# A minibinder for a phage ABA sandwich domain

A phenylalanine projects from one of the target's helices, beside a strand that a binder can pair with. The target is a phage ABA sandwich domain-containing protein from Geobacteraceae, possibly a single domain of it, and the binder has 72 residues. Nothing here has been tested at the bench: all structures and binding effects are a model's predictions.

Target sequence: MGIYTHKALDLLEKHQLDAAIAEKFLGWKLEDDPEKSSCKRWFDENGKPTKYGTGCGMKLFHPSEDLNIAFPEIIERLKESNLTITCTVACDIYTCGIYNDKQREMAHWYDETLGVAICKAALKLLIRKAKKESPQ

Starting binder: NDDDRYVEVELGGNTVRLYPGGGVEVIINRVAPDFQAFFEQLQRILDETVPPEARARIRRRFIELFDALDDD

The two are predicted to dock like this:
Amino acid sequence: MGIYTHKALDLLEKHQLDAAIAEKFLGWKLEDDPEKSSCKRWFDENGKPTKYGTGCGMKLFHPSEDLNIAFPEIIERLKESNLTITCTVACDIYTCGIYNDKQREMAHWYDETLGVAICKAALKLLIRKAKKESPQ
Amino acid sequence: NDDDRYVEVELGGNTVRLYPGGGVEVIINRVAPDFQAFFEQLQRILDETVPPEARARIRRRFIELFDALDDD
């Protein structure tokens, strides 16, 4: 899969969004589990197994639906990059905004669930960084 | 603009801003163990305190702000 466009990002279903976070944002790879033949496991960017997989007693990776996945796995990574993250809620709408150390907005997204807003904001950040680096 | 006024409090190391229109902004300084429960509770409080007739206007304002900031 190549780099996602904004249009492609808008159309992602939740399970596709979760996989895009793992693969593109986190650099993980989904591979066959050597000990459980019908199941796949997420391996991190260093080739080490994560606690996440597609079943067989492994935890499902669904940051779009579980903030207790989205915050440790996405937000902490963003903070390690010296970015500031704000989350807003107003009635039935949530937003996630990502700002640099000069308080400039780098990416934002809104959705009816905060997990989706976080995931799509993080992927939008990657898309914007890729576009900015391409013309050089 | 009056949308910039807020009351600010600290909760568990995070900064929470309460806006007169009923919106809440959380600046994430520290990841806490159960943000799922926190945001679910916050949403329930807003649902109980914001009258239904105001909800569509608040939603529209956030969408308009989002769209105005896109692609500049």
């Amino acid at each position: 899969m190549g780099i996602y466009t904004h249009k492609a990002l808008d159309l992602l279903e939740k399970h596709q969004l979760d996989a895009a976070i793992a693969e593109k944002f986190l650099g993980w790879k989904l591979e066959d589990d050597p000990e459980k033949s019908s199941c796949k496991r997420w391996f991190d960017e260093n080739g080490k197994p994560t606690k996440y997989g597609t079943g067989c007693g492994m935890k499902l990776f669904h940051p779009s639906e579980d903030l207790n996945i989205a915050f440790p796995e996405i937000i902490e990574r963003l903070k390690e990059s010296n970015l500031t993250i704000t989350c807003t809620v107003a009635c039935d709408i949530y937003t996630c905004g990502i700002y640099n150390d000069k308080q400039r907005e780098m990416a934002h997204w809104y959705d009816e669930t905060l997990g989706v807003a976080i995931c799509k904001a993080a992927l939008k950040l990657l898309i914007r960084k890729a576009k900015k680096e391409s013309p050089q | 603009n009056d949308d910039d006024r807020y009351v600010e409090v600290e909760l568990g190391g995070n900064t929470v801003r309460l806006y007169p229109g009923g919106g809440v902004e959380v600046i994430i300084n520290r990841v806490a163990p159960d943000f799922q429960a926190f945001f679910e509770q916050l949403q329930r409080i807003l649902d109980e305190t914001v009258p239904p007739e105001a909800r569509a206007r608040i939603r529209r304002r956030f969408i308009e702000l989002f769209d105005a900031l896109d692609d500049d």

The binder's third strand pairs with target Ile85, Cys87 and Val89, and its two helices lie on either side. Each candidate changes the template, the best binder so far, and is compared with it.

## The first helix and the paired strand

What happens with tyrosine in place of Phe39 and aspartate in place of Ile58? Computed binding goes down sharply, leaving no reliable pose. Phe39, in the first helix, nestles among target Leu67, Phe71, Cys87 and Leu114, while Ile58, in the second, grazes target Ala90 and Cys91. Either a buried hydroxyl or the new charge could be responsible.

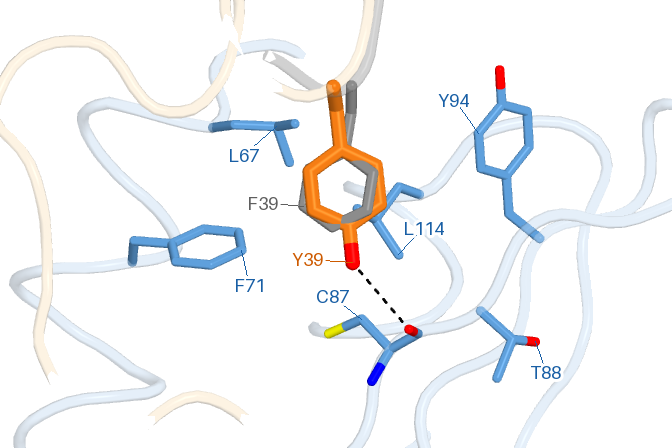
Tyrosine in place of Phe39 near target Leu67, Phe71, Cys87 and Leu114, with the old side chain gray, the new one orange and target residues blue. Only one of the repeated predictions is pictured each time, with dashes for its possible hydrogen bonds; the description keeps to bonds found in a majority of the models.

How does arginine in place of Gln43, further along the first helix, fare? Computed binding goes up, and this becomes the template. Arginine keeps glutamine's hydrogen bonds to target Tyr94 and the Cys91 backbone, and also lies against Cys91 and Asp92. Its length and positive charge probably suit this acidic loop.

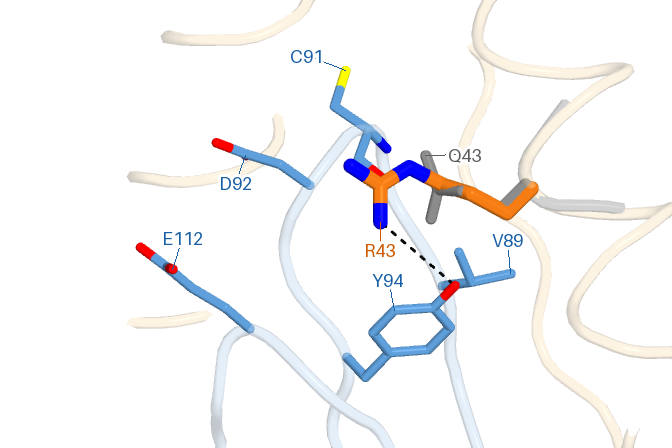
Arginine in place of Gln43, beside target Cys91, Asp92 and Tyr94.

What about isoleucine in place of Glu25 and glutamate in place of Asp34? There is a large drop in computed binding. On the strand, isoleucine touches target Thr86 and Thr88 just as glutamate does. In the loop, however, Glu34 loses aspartate's hydrogen bond to target Asn68, and the backbones of binder Phe35 and Gln36 lose theirs too, making the longer acid the likelier cause.

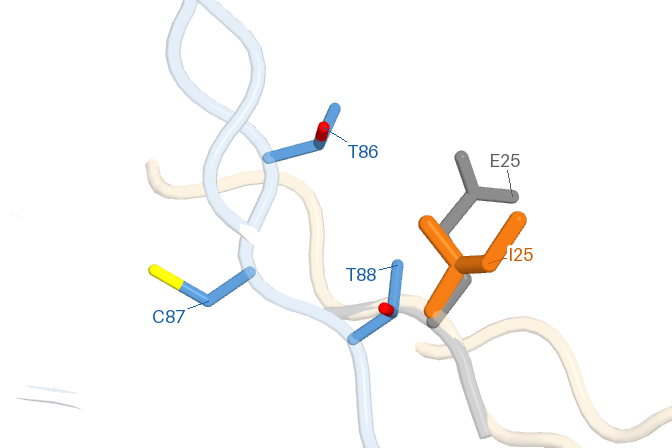
Isoleucine in place of Glu25, over target Thr86 and Thr88.

Can the binder take glutamate in place of Asn29 and aspartate in place of Phe39? Computed binding falls steeply, and the model finds no convincing placement. Loop residue Asn29 bonds to target Lys79 through its backbone, which glutamate could also do. Suspicion therefore rests on aspartate, a charge in a nonpolar pocket.

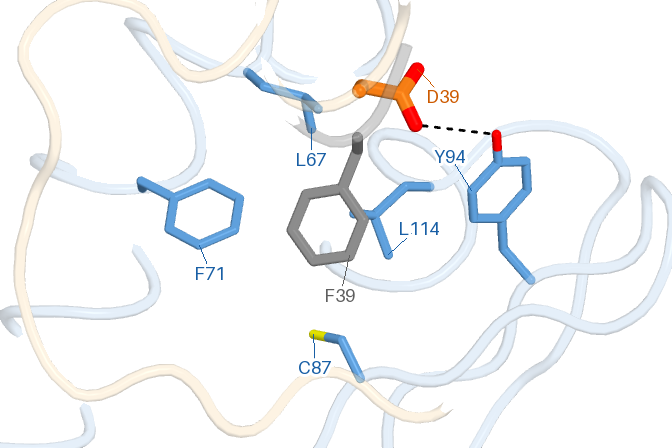
Aspartate in place of Phe39, near target Leu67, Phe71 and Leu114.

And glutamate in place of both Phe39 and Arg55? Again computed binding goes far down, with no dependable pose. Glutamate reaches further than aspartate but is presumably just as costly to bury. Reversing the charge of Arg55, which touches target Cys91 from the second helix, may add to the loss.

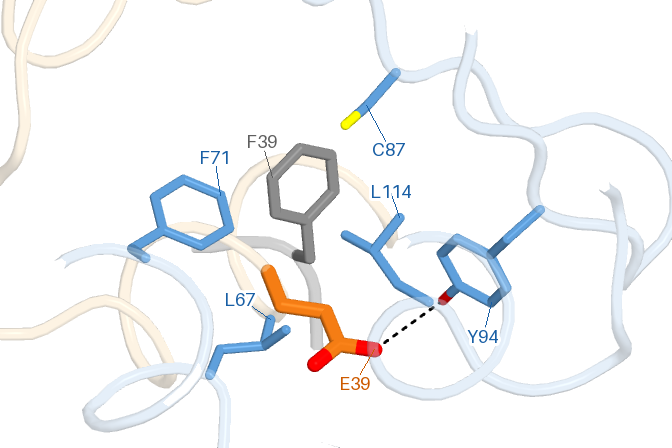
Glutamate in place of Phe39, near target Leu67, Phe71 and Leu114.

What follows from proline in place of Glu25 and isoleucine in place of Leu46? Computed binding goes down. Proline keeps the contact with target Thr88 but loses Thr86, and Ile46 meets target Val89 as leucine does. Proline generally fits poorly within a strand, and isoleucine favors helices less than leucine, so either may contribute.

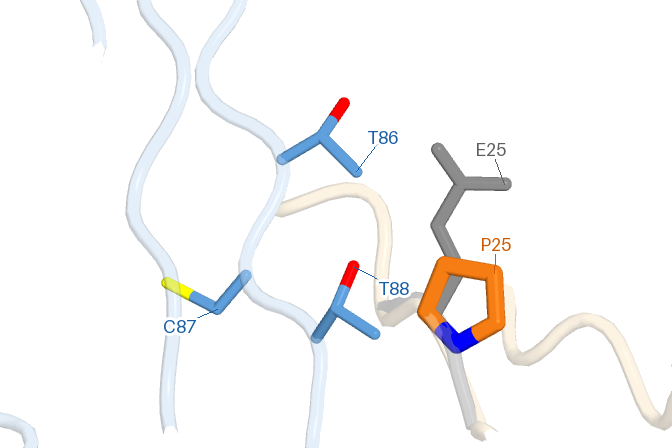
Proline in place of Glu25, by target Thr86 and Thr88.

## The rim and the ends of the interface

Does isoleucine in place of Val50 matter? Computed binding stays about level, so the template stands. In the loop between the helices, valine only brushes target Cys91, and isoleucine makes no lasting contact. The position seems too peripheral for an extra methyl to count.

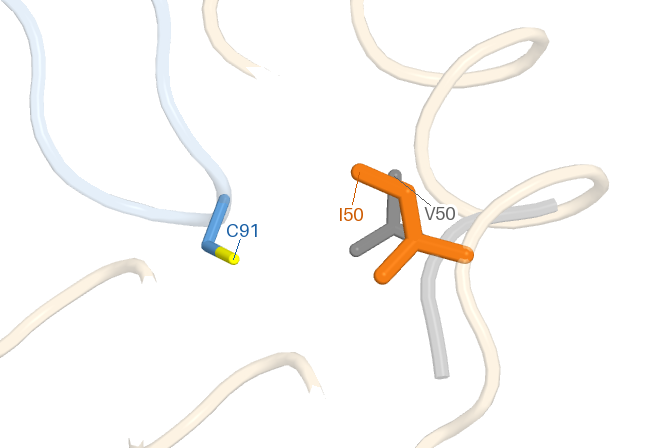
Isoleucine in place of Val50, near target Cys91.

What comes of tyrosine in place of Gly23 and methionine in place of Leu69? Computed binding rises, and both changes enter the template. On the strand, tyrosine covers target Thr88 and Ala90, where glycine offers almost nothing. In the tail, methionine settles against target His108, whereas leucine only skims Glu105 and Arg128. Both plausibly bury more surface, and their shares cannot be separated.

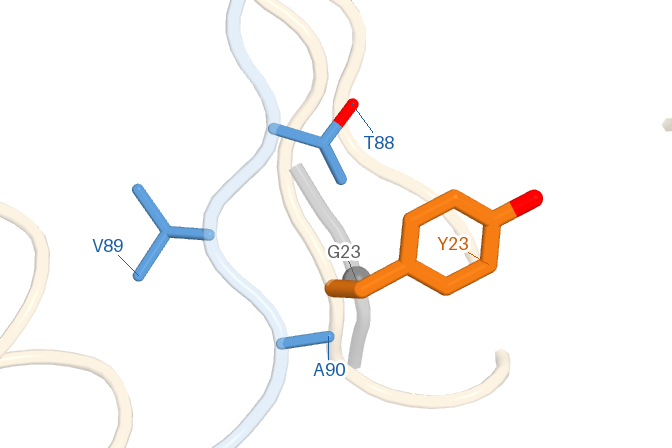
Tyrosine in place of Gly23, with target Thr88, Val89 and Ala90.

How about methionine in place of Gln36 and leucine in place of Ile58? Computed binding hardly moves, and neither is kept. Early in the first helix, Met36 gives up hydrogen bonds to target Leu67 and Asn68 but lies along Asp66 and Leu67, perhaps an even trade. Leu58 touches target Ala90 just as isoleucine does.

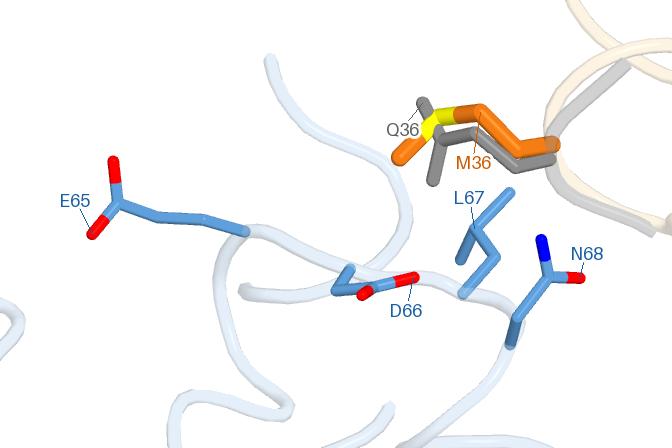
Methionine in place of Gln36, beside target Asp66, Leu67 and Asn68.

What does phenylalanine in place of Met69 do? It sends computed binding down. The tail's contact with target His108 disappears, and the ring only grazes target Lys124. A flexible chain may follow this surface better than a rigid ring.

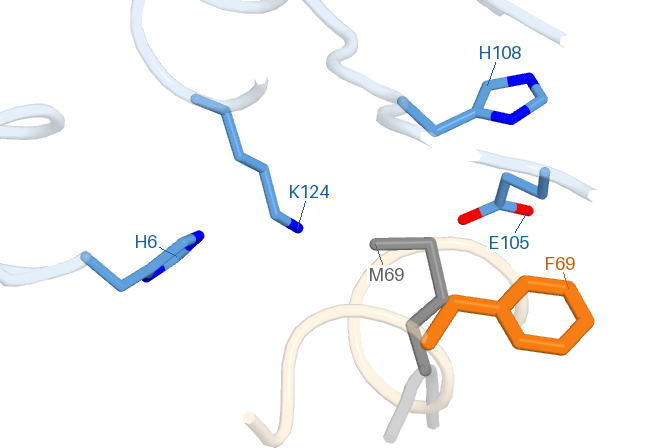
Phenylalanine in place of Met69, near target His108 and Lys124.

What if the binder has aspartate in place of Val31 and threonine in place of Arg43? Computed binding drops a long way, and no trustworthy pose emerges. Loop residue Val31 rests on target Phe71, Pro72 and Glu76, an unpromising spot for an acid. Threonine is probably too short to make arginine's bonds to target Cys91 and Tyr94. Either could account for the result.

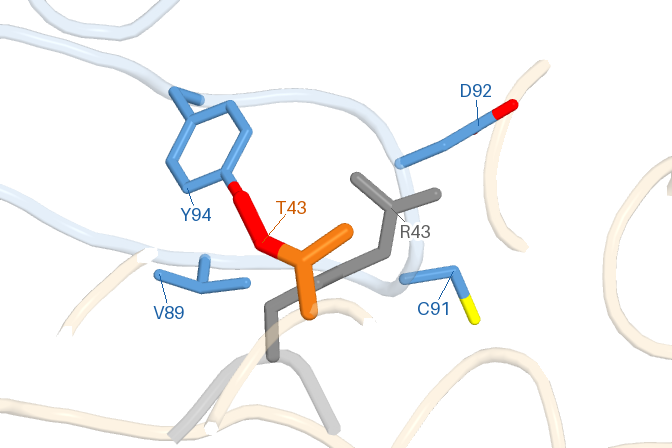
Threonine in place of Arg43, near target Val89, Cys91, Asp92 and Tyr94.

## The second helix and the helical patch

How does a candidate fare with tyrosine in place of Pro33 and methionine in place of Phe66? Computed binding declines. Either residue at loop position 33 makes only faint contact with target Asn68. Late in the second helix, Met66 keeps target Thr95, His108 and Tyr110 and bonds to His108 through its backbone, but loses Trp109. The missing ring may matter, as may the loss of proline's rigidity.

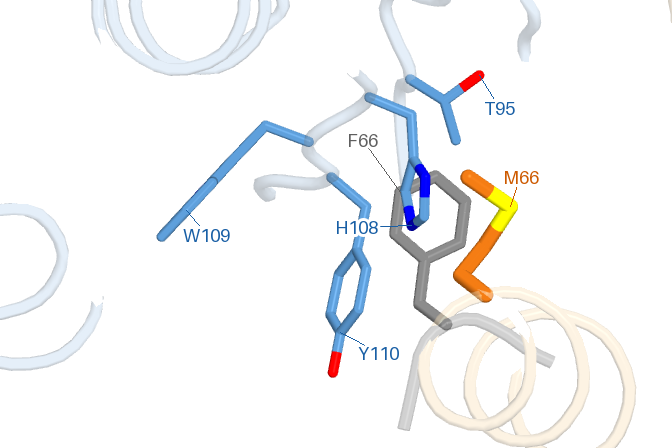
Methionine in place of Phe66, with target Thr95, His108, Trp109 and Tyr110.

What about arginine in place of Glu25 and tryptophan in place of Phe66? Computed binding goes up, and the pair is carried forward. Arg25 keeps the contact with target Thr86 and adds a hydrogen bond to Thr88. Trp66 leaves target Thr95, His108 and Trp109 to spread across Ile93, Tyr110, Asp111 and Glu112, while binder Phe62 gains Ile93 and Tyr110. The new bond and the broader ring could both help.

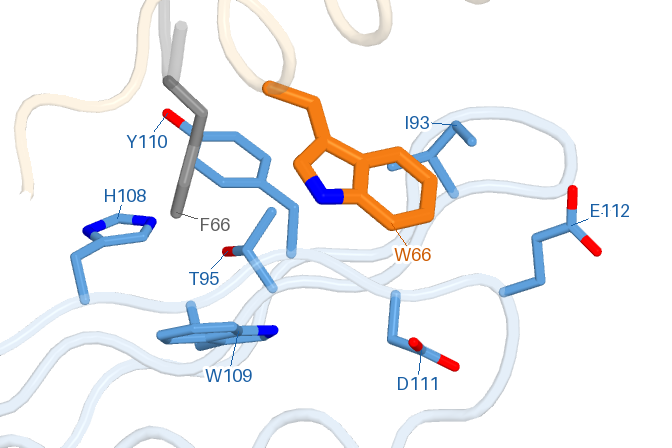
Tryptophan in place of Phe66, among target Ile93, His108, Tyr110, Asp111 and Glu112.

Where do glutamate in place of Phe35 and tyrosine in place of Trp66 lead? Computed binding goes down. At the start of the first helix, Glu35 retains the contacts with target Asn68 and Phe71, but sets a charge against that ring. Tyr66 shifts back toward target Thr95 and His108, and binder Phe62 loses Ile93 and Tyr110. Either change might explain the decline.

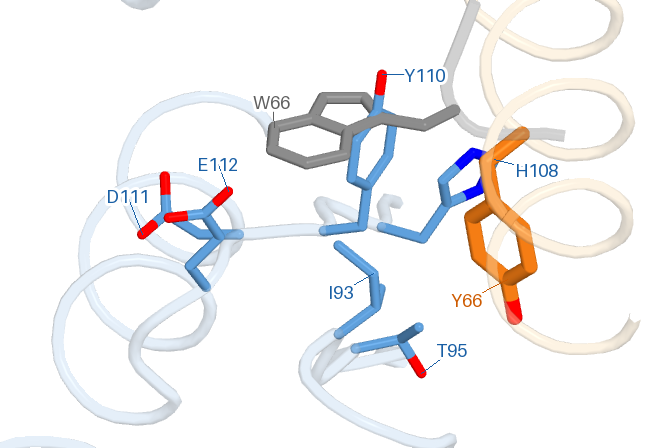
Tyrosine in place of Trp66, with target Ile93, Thr95, His108 and Tyr110.

What is the effect of asparagine in place of Arg59? Computed binding falls sharply. From the second helix, arginine lies against target Cys91 and Asp92 and forms a salt bridge with the latter. Asparagine offers only a hydrogen bond to Asp92, and binder Phe62 and Leu65 lose target Tyr110. With no other change present, arginine's charge and reach are the likely difference.

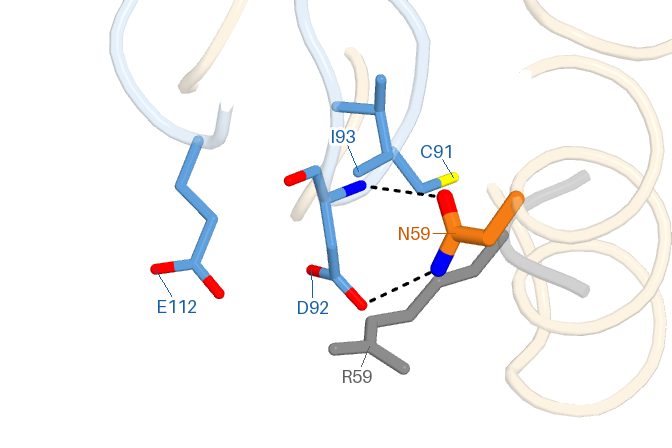
Asparagine in place of Arg59, near target Cys91, Asp92 and Ile93.

What happens with tryptophan in place of Val31 and tyrosine in place of Arg59? The fall in computed binding is large. Trp31 still meets target Phe71 and Pro72 but loses Glu76, and Tyr59 holds no stable contact. Losing the salt bridge to target Asp92 could suffice, though tryptophan's bulk may contribute.

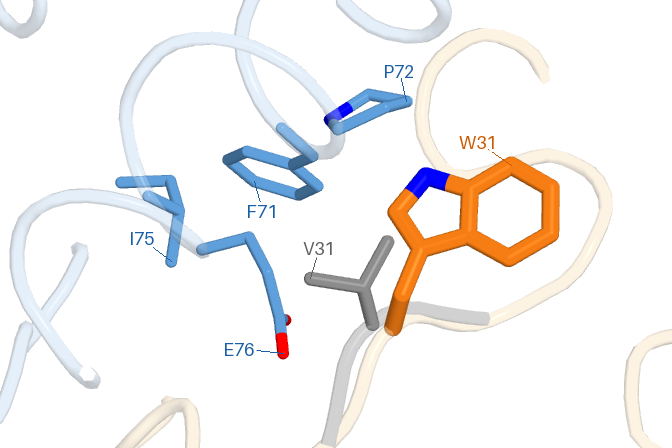
Tryptophan in place of Val31, by target Phe71, Pro72 and Glu76.

And histidine in place of Arg25 with glutamine in place of Phe39? Computed binding goes down steeply, and the binder cannot be placed reliably. Histidine may miss arginine's bond to target Thr88. Glutamine is neutral but polar, so the pocket around target Leu67 and Phe71 may disfavor polarity even without charge.

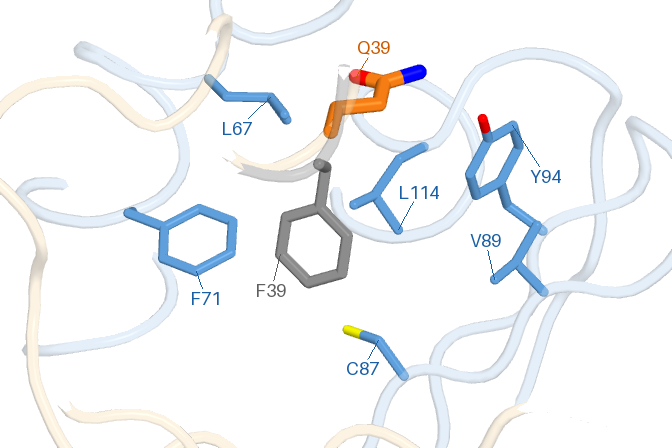
Glutamine in place of Phe39, near target Leu67, Phe71, Val89 and Leu114.

How does the second helix take valine in place of Phe62 and tyrosine in place of Leu65? Computed binding is essentially unchanged, and the template stays. Val62 keeps target Ala90 but loses Thr88, Ile93, Thr95 and Tyr110, and Tyr65 lets go of Tyr110. Binder Arg59, Ile63 and Trp66 gain contacts that may compensate, but the contacts do not fully explain such tolerance.

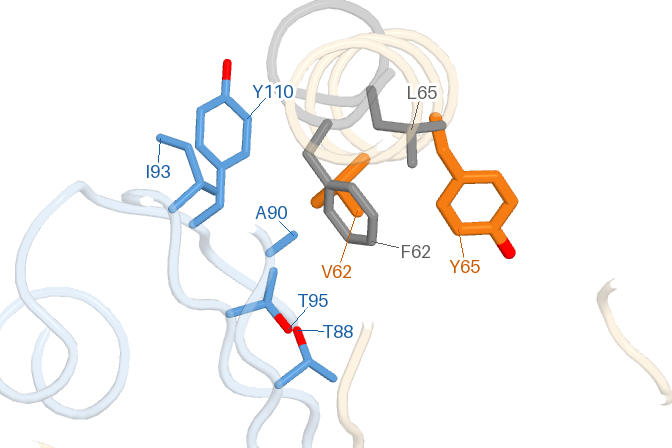
Valine in place of Phe62 and tyrosine in place of Leu65, with target Ala90, Ile93, Thr95 and Tyr110.

What about tyrosine in place of Asp34 and lysine in place of Trp66? Computed binding goes far down. Tyr34 loses the hydrogen bond to target Asn68, and the neighboring backbone bonds go too, as with glutamate here. Lys66 forms a salt bridge with target Asp10 and touches Trp109 and Tyr110, but gives up Ile93, Asp111 and Glu112. Both changes may be costly.

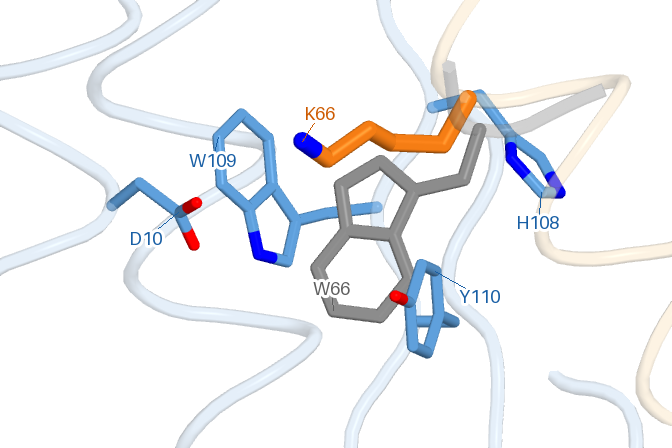
Lysine in place of Trp66 near target Asp10, Trp109 and Tyr110, with the old binder laid onto the new pose.

## What the target asks of a binder

The best design carries Tyr23, Arg25, Arg43, Trp66 and Met69. Its computed binding is far above the starting binder's, and its interface is predicted with confidence.

Final binder: NDDDRYVEVELGGNTVRLYPGGYVRVIINRVAPDFQAFFEQLRRILDETVPPEARARIRRRFIELWDAMDDD

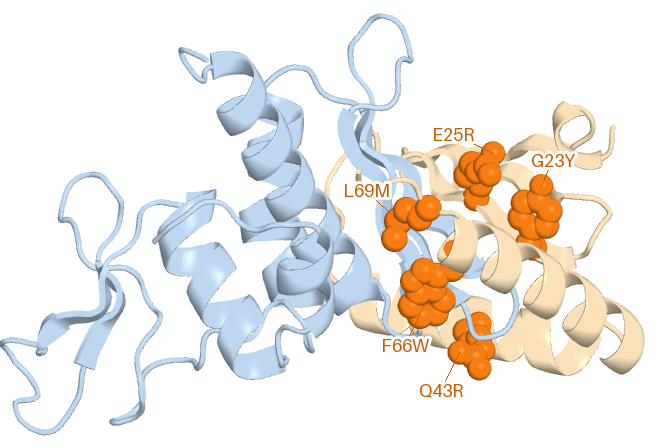
The whole final complex, with the target pale blue, the binder pale orange and side chains that differ from the start as orange spheres.

The predictions favor a strand paired through binder Val24, Val26 and Ile28, with nonpolar side chains covering target Phe71 and its neighbors. Phe39 appears central: every candidate with a more polar residue there loses its pose, although each also carries another change. Valine suits position 31, and aspartate at 34 seems to hold the loop against target Asn68.

Around target Cys91 and Asp92, the model favors long, positive side chains, with Arg43 and Arg59 each supported by an isolated change. Methionine is preferred to phenylalanine at 69. Tyr23, Arg25 and Trp66 are favored too, but only as members of pairs. Positions 36, 50, 62 and 65 tolerate the substitutions tried, as does 58 with leucine.

The predictions argue against polar groups at 39, larger residues at 34, replacing the arginine at 59 and, less firmly, proline in the paired strand or giving up tryptophan at 66.